Mutating a nanobody against a Streptomyces PaaX-like C-terminal domain-containing protein

Target: MVRYLRFFFEAGVDTPLWPEDMDSEYGYPCDLERLPISPALRAELARLSTWYQSSIDWEYPPNPSPWTGLEQQLFKEQAHTALESLRDELGAEWKVRDESLL

Starting nanobody (both chains are numbered sequentially): QVQLQESGGGLVQAGGSLRLSCVASGRIDANAIMVWFRQAPGKERKFVAAIVGGYTIYAESVKGRFTISRDNAKNTVHLQMNSLKPEDTAVYYCHSYTVRGKEEYWGKGTQVTVSS

Backbone model:
């Protein structure tokens, strides 16, 4: 049986990993300790989520991101690397849909 | 289709406290960024504090004096204002924004006046 996850970053959320349904046994967003992934990957997903919060202009959130083009590109590259690590560690029983729009 | 209503403003002496409330009349996304802004007479509207999920952010001028909190069950956001100063005098606005949906709502404001 294949299990599905969604990958996207959200304001005020400390992980980019989400289940298909709000009542998932894994939590909404996912409790990373319930997933078969390493502590190192859990820490990296948390780091990226914290970094993502700086992409929001908290003085007026509808404003464009304060990130430079370079910072945006670096985040995109590291997020994609983390997603590939996530897919590798989860294995074939899981499918992770990239909804990050990076 | 969402209306935000602030309350709790009024006149207070310097050093005093007020607690503002913002109640939404419709469903607000749990991931909405809730923000308090303030506007003093003749000045631009300025950021005061924001809350979303477990994150809170404060303007430097209010850190340590103001606390933002959110009660999702009551669809309400609060701003506890302690150690008030005359320069805190302003109309305070409640604001809601969702990043993914780009939905933006504003309240009508509540007056806070701090006398010296």

All structures and binding effects here come from computation, not experiment.

1. The starting nanobody is the first working design, and its G53, in CDR2, only grazes target G12. Is G53→A good or bad for predicted binding?

Result: Very bad. The mutant has no reliable modelled pose, and the faint original contact does not explain why one added methyl group costs so much.

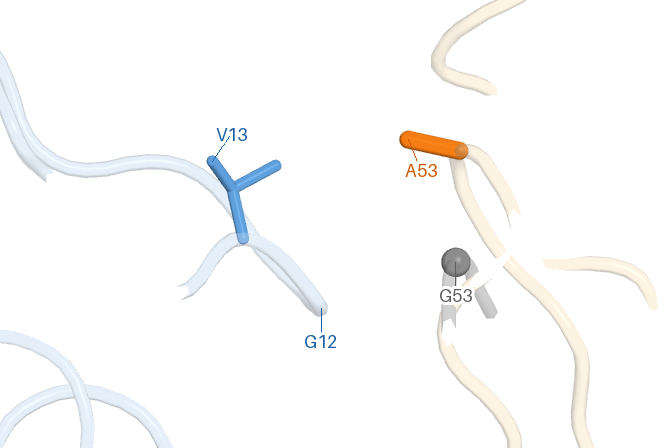
G53→A near target G12 and V13, with the old side chain gray, the new one orange and the target blue. The close-ups each come from a single predicted structure, whose polar contacts are dashed; some don't hold up in repeat predictions, and the text doesn't count them.

2. Binder G54 brushes target G12, Y55 lies against target G12 and Q53, I57 meets target W58, and Y97 rests on target P61 and P62. What does G54→P/Y55→K/I57→L/Y97→F do to predicted affinity?

Result: Lowers it sharply, leaving the pose uncertain. Proline may constrain the CDR2 turn, but no swap can be singled out.

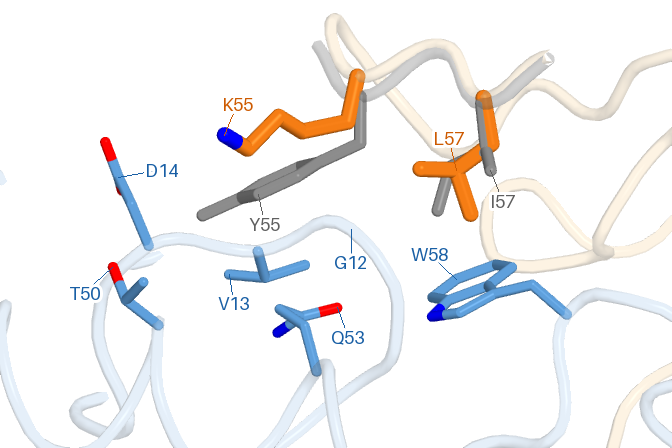
Y55→K and I57→L overlaid on the earlier pose, near target G12, Q53 and W58.

3. In CDR2, binder A50 skims target W58 and I57 presses against it, while G53 and G54 graze target G12. Is A50→Y/G53→K/G54→D/I57→V expected to enhance or reduce affinity?

Result: Expected to reduce it greatly. No convincing complex forms. A tyrosine at 50 might crowd the target's tryptophan, and the new charges might suit the turn poorly.

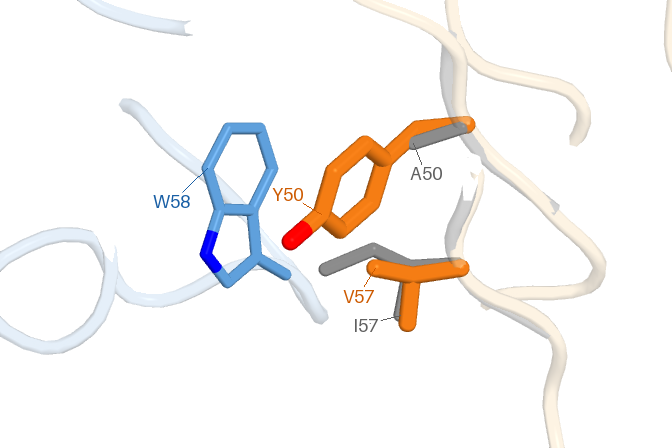
A50→Y and I57→V overlaid on the earlier pose, beside target W58.

4. Binder Y97, in CDR3, lies against target P61 and P62. True or false: Y97→F strengthens predicted binding.

Result: False; modelled binding gets much weaker and the pose becomes doubtful. Aromatic rings pair well with proline, but phenylalanine keeps the ring, so the hydroxyl appears to matter. The contacts reveal no partner for it.

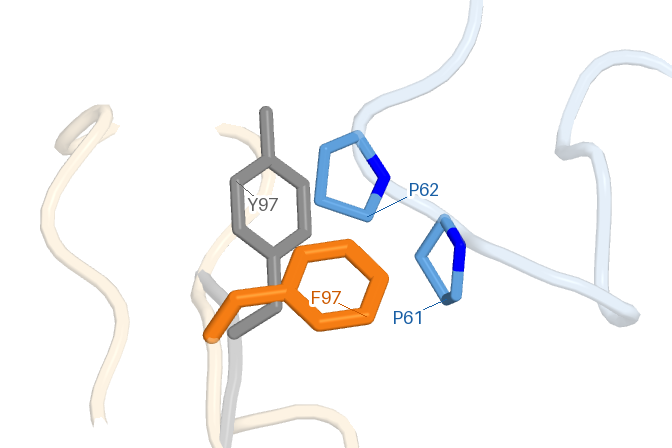
Y97→F overlaid on the earlier pose, beside target P61 and P62.

5. Binder I33, in CDR1, touches target A11, W58 and P61, while Y97 covers target P61 and P62. Is the I33→G/Y97→N mutant predicted to lose affinity?

Result: Yes, a great deal, with no dependable pose. Together the swaps probably strip nonpolar cover from the target's tryptophan and prolines.

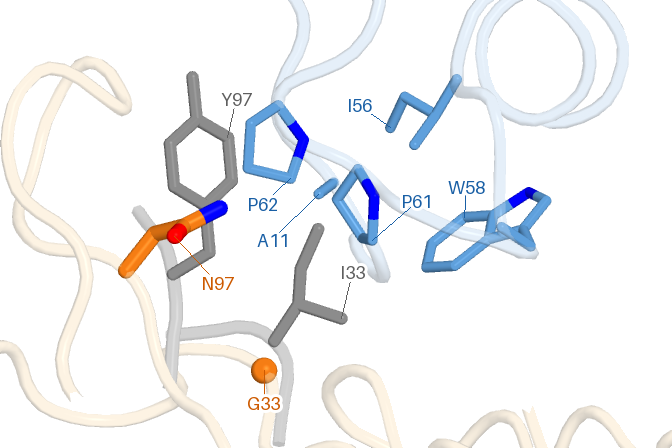
I33→G and Y97→N overlaid on the earlier pose, near target A11, W58, P61 and P62.

6. Binder G53 and G54 brush target G12, Y55 contacts target G12 and Q53, and E104 in CDR3 hydrogen-bonds to target Y60. Would G53→A/G54→V/Y55→Q/E104→F make predicted binding worse or better?

Result: Much worse, and the mutant cannot be placed reliably. G53→A is already damaging alone, and phenylalanine cannot replace the glutamate's hydrogen bond.

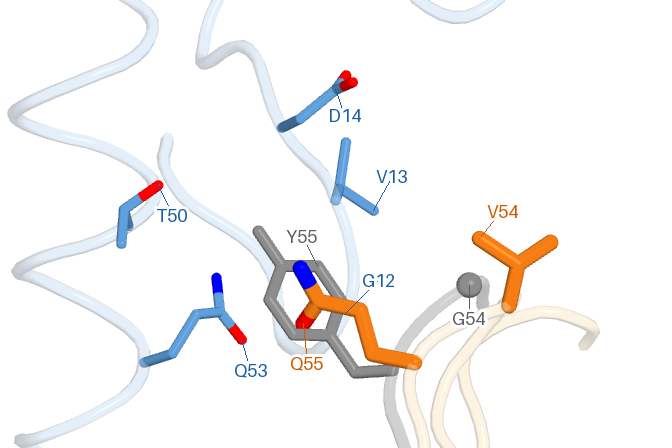
Y55→Q and G54→V overlaid on the earlier pose, near target G12 and Q53.

7. Binder G53 grazes target G12. In CDR3, V99 meets target I56, R100 lies along target F8 and E10, and E104 hydrogen-bonds to target Y60. Good or bad for predicted binding: G53→K/V99→Y/R100→H/E104→V?

Result: Very bad. No clear pose emerges. Valine cannot keep the hydrogen bond to target Y60, though any of the swaps could contribute.

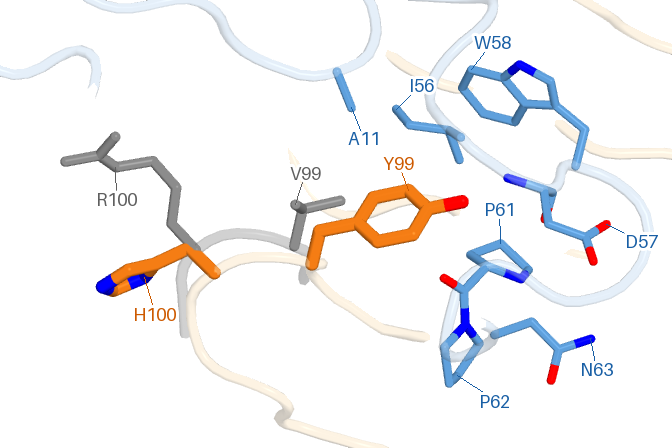
R100→H and V99→Y overlaid on the earlier pose, near target I56, W58 and P61.

8. Binder G53 makes only glancing contact with target G12. What does G53→Y do to predicted affinity?

Result: Raises it greatly, and this mutant becomes the working design. The tyrosine settles against target V13. Elsewhere, binder N31 gains a hydrogen bond to target E10, E104 reaches target P62, and W106 meets target Y60. Binder V52 leaves target G12, and R100 no longer lies against target E10. The ring plausibly reaches nonpolar surface that alanine is too short to use.

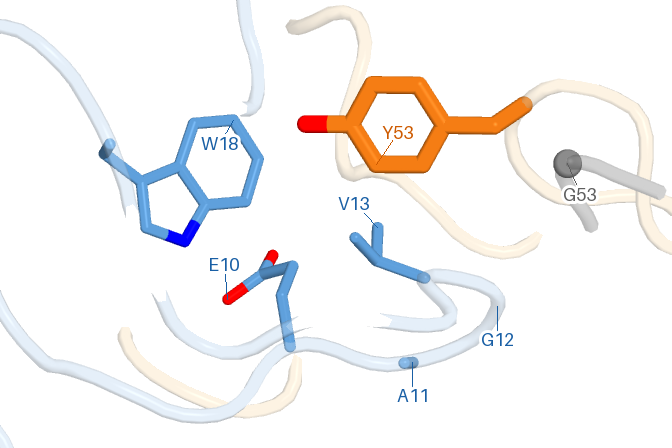
G53→Y beside target E10, G12 and V13.

9. Binder Y53 now rests on target V13, and Y97 on target P61 and P62. Is Y53→R/Y97→R expected to be affinity-enhancing or affinity-reducing?

Result: Expected to be strongly reducing, with the placement unresolved. Flexible, charged side chains are probably poor substitutes for rings on these nonpolar patches.

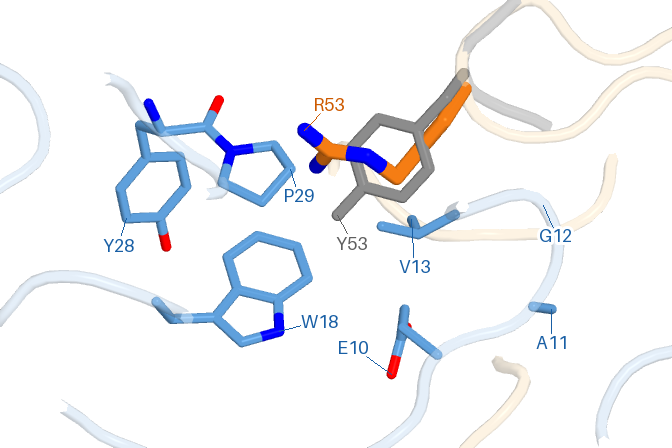
Y53→R overlaid on the earlier pose, near target E10, V13 and W18.

10. Binder Y97 still covers target P61 and P62. True or false: Y97→S strengthens predicted binding.

Result: False; it weakens greatly in the model, which finds no trustworthy pose. Serine offers a hydroxyl without the ring or the reach. Taken with Y97→F, this suggests that the whole tyrosine is needed.

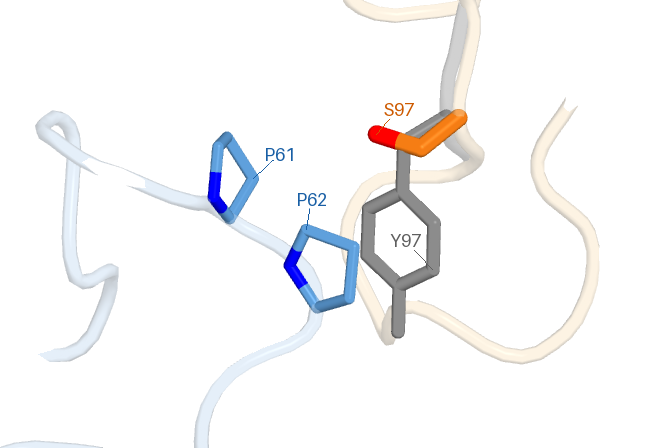
Y97→S overlaid on the earlier pose, beside target P61 and P62.

11. Binder V52 touches target A11 and W58, Y53 touches target V13, and Y55 touches target G12 and W58. Binder E104 hydrogen-bonds to target Y60 and meets target P62. Does the V52→I/Y53→V/Y55→A/E104→Y mutant lose predicted affinity?

Result: Yes, heavily, and its pose is uncertain. Removing two CDR2 rings along with the glutamate likely disturbs both ends of the interface.

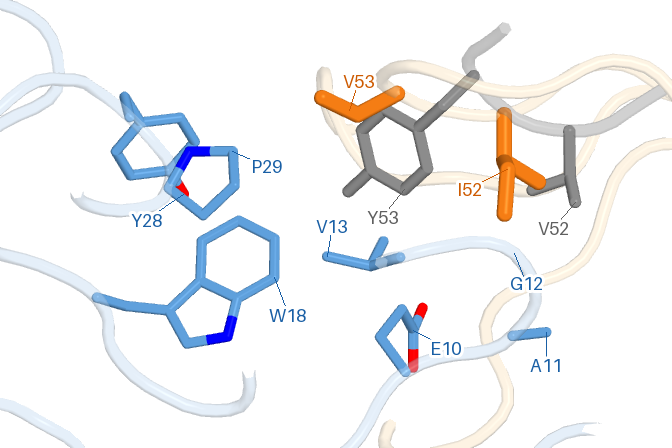
Y53→V and V52→I near target A11, G12 and V13.

12. Binder N31, in CDR1, lies against target E10 and hydrogen-bonds to it, while Y97 sits on target P61 and P62. Would N31→L/Y97→F make this a worse or better binder in the model?

Result: Much worse. L31 touches target E10 and W18 but loses the hydrogen bond. F97 keeps both prolines, and binder Y53 gains target P29, yet binder V99 loses target I56 and E104 loses target P62. Given its earlier effect alone, Y97→F is the likelier cause.

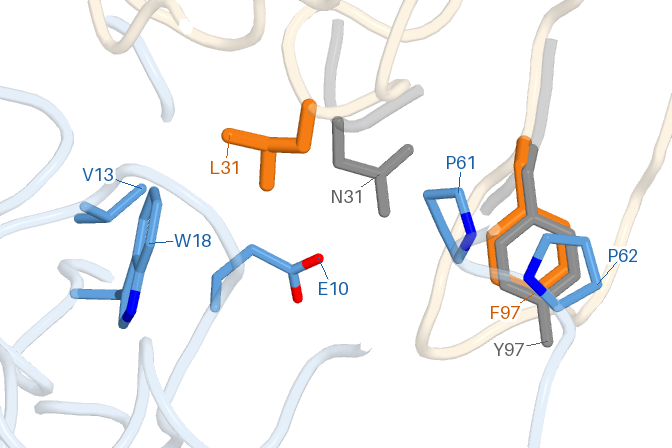
N31→L and Y97→F with target E10, W18, P61 and P62.

13. Binder N31 hydrogen-bonds to target E10, and I33 nestles among target A11, W58 and P61. Is N31→P/I33→V good or bad for predicted binding?

Result: Very bad, with no well-defined complex. Proline may distort CDR1, and valine may underfill the space that isoleucine occupies.

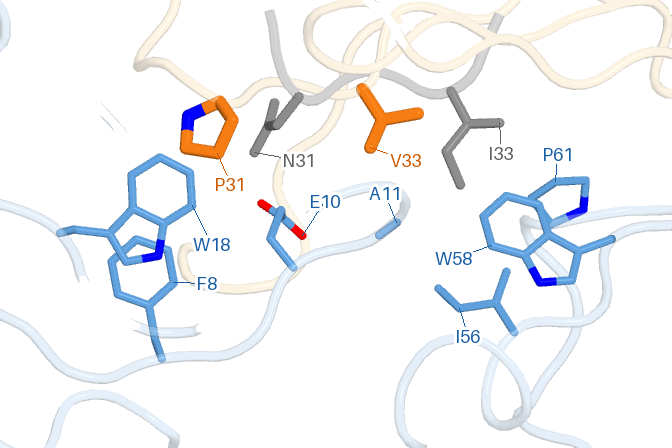
I33→V and N31→P near target E10, A11, W58 and P61.

14. Binder D29 and A32, in CDR1, have no lasting target contact. Binder Y53 meets target V13, while E104 hydrogen-bonds to target Y60 and touches target P62. What does D29→S/A32→G/Y53→G/E104→D do to predicted affinity?

Result: Lowers it steeply, leaving no credible pose. The ring on target V13 goes with nothing to replace it, and aspartate may be too short to reach target Y60.

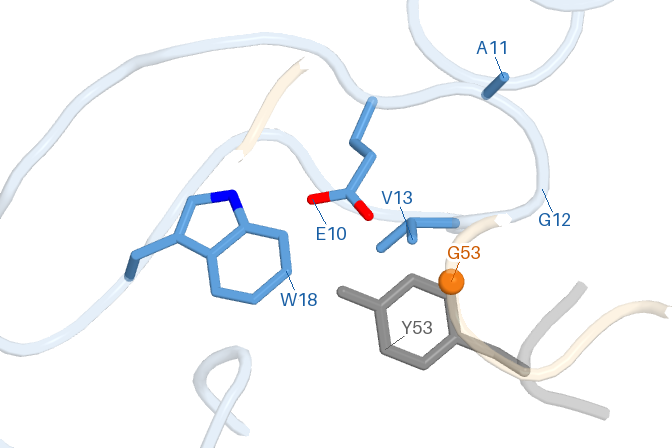
Y53→G near target E10, G12 and V13.

15. Binder V52 contacts target A11 and W58, Y97 covers target P61 and P62, V99 meets target I56, and R100 now hydrogen-bonds to the backbone of target E99. Is V52→I/Y97→L/V99→R/R100→Y expected to enhance or reduce affinity?

Result: Expected to reduce it severely. The mutant has no settled placement. Losing Y97 could be enough, so little can be learned about the other swaps.

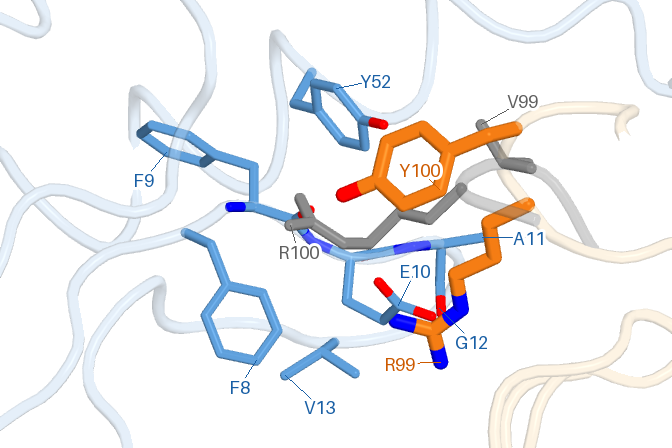
R100→Y and V99→R overlaid on the earlier pose, near target F8, E10 and Y52.

16. Binder V35 touches target P61, and R100 hydrogen-bonds to the backbone of target E99. True or false: V35→I/R100→L strengthens predicted binding.

Result: False; computed binding is far weaker and the pose unreliable. Leucine's side chain cannot donate the hydrogen bond, and isoleucine may crowd the target's proline.

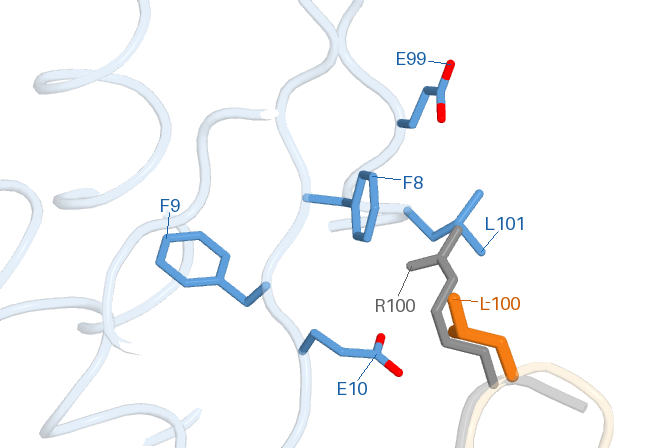
R100→L overlaid on the earlier pose, near target F8, E10 and E99.

17. Binder N31 touches and hydrogen-bonds to target E10, while V52 sits against target A11 and W58. Is the N31→G/V52→A mutant predicted to lose affinity?

Result: No, it gains affinity in the model and becomes the working design. G31 only grazes target E10 and A11, but A52 keeps both of valine's partners. Binder I33 gains target I56 and framework F37 gains target E59, although F47 loses target W58 and D29 approaches the like-charged target E10. Smaller side chains may let the surfaces settle together, but neither swap is tested alone.

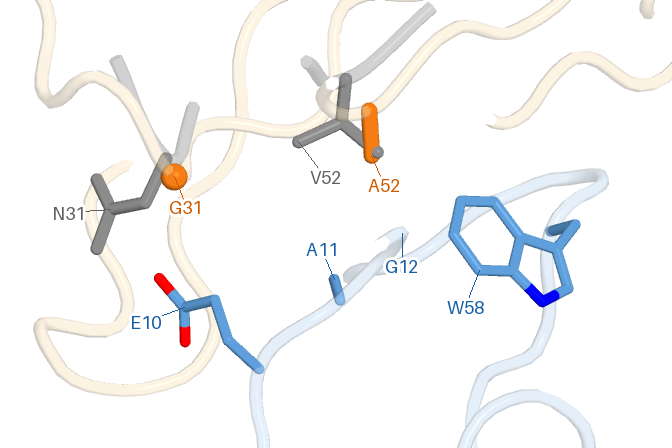
V52→A and N31→G with target E10, A11 and W58.

18. Binder G54 brushes target G12, and Y55 lies against target G12, Q53 and W58. Would G54→F/Y55→I make predicted binding worse or better?

Result: Neither, to any real degree, so the working design stands. F54 forms a backbone-to-backbone hydrogen bond with target G12. I55 keeps target G12 and Q53 but not W58, and binder F37 loses target E59. The gain and losses may roughly cancel.

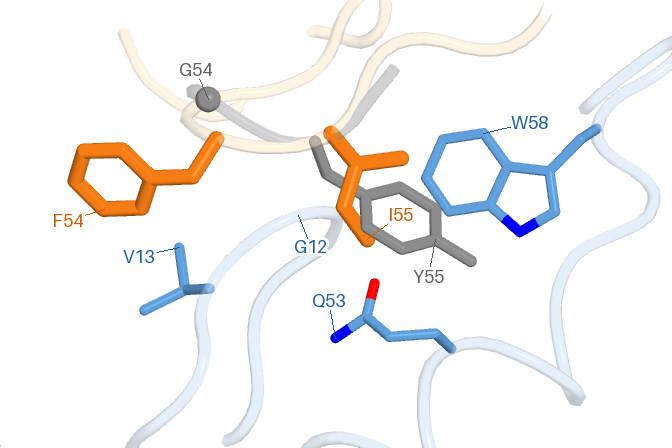
Y55→I and G54→F with target G12, Q53 and W58.

19. Binder G31 skims target E10 and A11, and Y53 rests on target E10 and V13. Binder Y55 contacts target G12, Q53 and W58, and I57 also meets that tryptophan. Good or bad for predicted binding: G31→Y/Y53→G/Y55→I/I57→K?

Result: Good, and the mutant is carried forward. Y31 spreads across target E10, V13, W18 and Y28, while G53 just brushes target A11 and G12. I55 and K57 keep their predecessors' partners. Binder G54 gains a backbone hydrogen bond with target G12, F47 regains target W58, and R100 meets target F8. Y31 seems to take over the role of Y53, which could explain why Y53→G is tolerated here, though no swap is isolated.

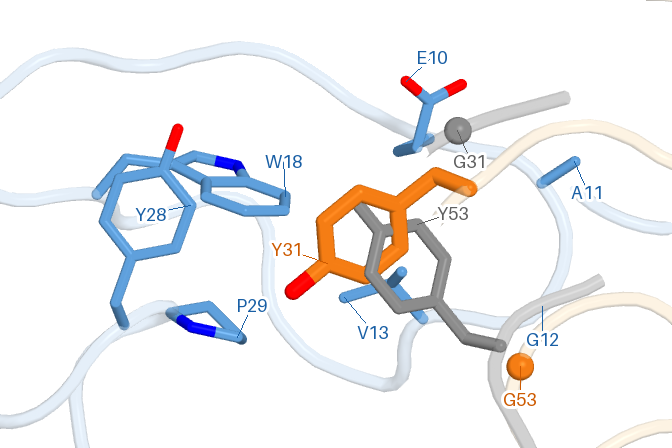
G31→Y and Y53→G with target E10, V13, W18 and Y28.

This last mutant is the best overall. It carries N31→Y/V52→A/Y55→I/I57→K relative to the start, has a confidently modelled interface, and is predicted to bind far better.

Final sequence: QVQLQESGGGLVQAGGSLRLSCVASGRIDAYAIMVWFRQAPGKERKFVAAIAGGITKYAESVKGRFTISRDNAKNTVHLQMNSLKPEDTAVYYCHSYTVRGKEEYWGKGTQVTVSS

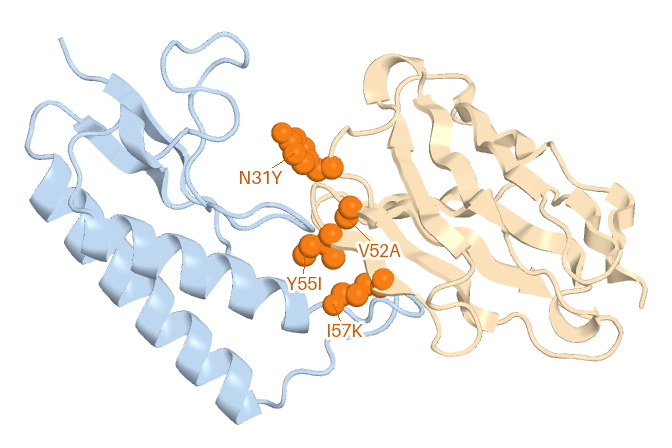
The final complex, with the target pale blue, the binder pale orange and the side chains that differ from the start as orange spheres.

For this target, the predictions favor nonpolar cover over its W58–P62 loop. Binder I33, V35, F37, F47 and H95 supply much of it, with V99 on nearby target I56. Tyrosine at binder 97, against target P61 and P62, is the clearest requirement, since both phenylalanine and serine fare badly as single swaps.

They also favor an aromatic ring on target V13, delivered from binder position 53 or from 31, where it reaches target W18 and Y28 too. Small alanine fits at binder 52, while 55 and 57 accept isoleucine and lysine beside target W58. Binder R100 and E104 look worth keeping for their hydrogen bonds to the target's E99 backbone and Y60, although neither is swapped alone.

The predictions argue against replacing binder Y97, putting alanine at 53, or removing the ring on target V13 without supplying another. Prolines in CDR1 or CDR2 and a smaller side chain at binder 33 also look risky, on the weaker evidence of combined swaps.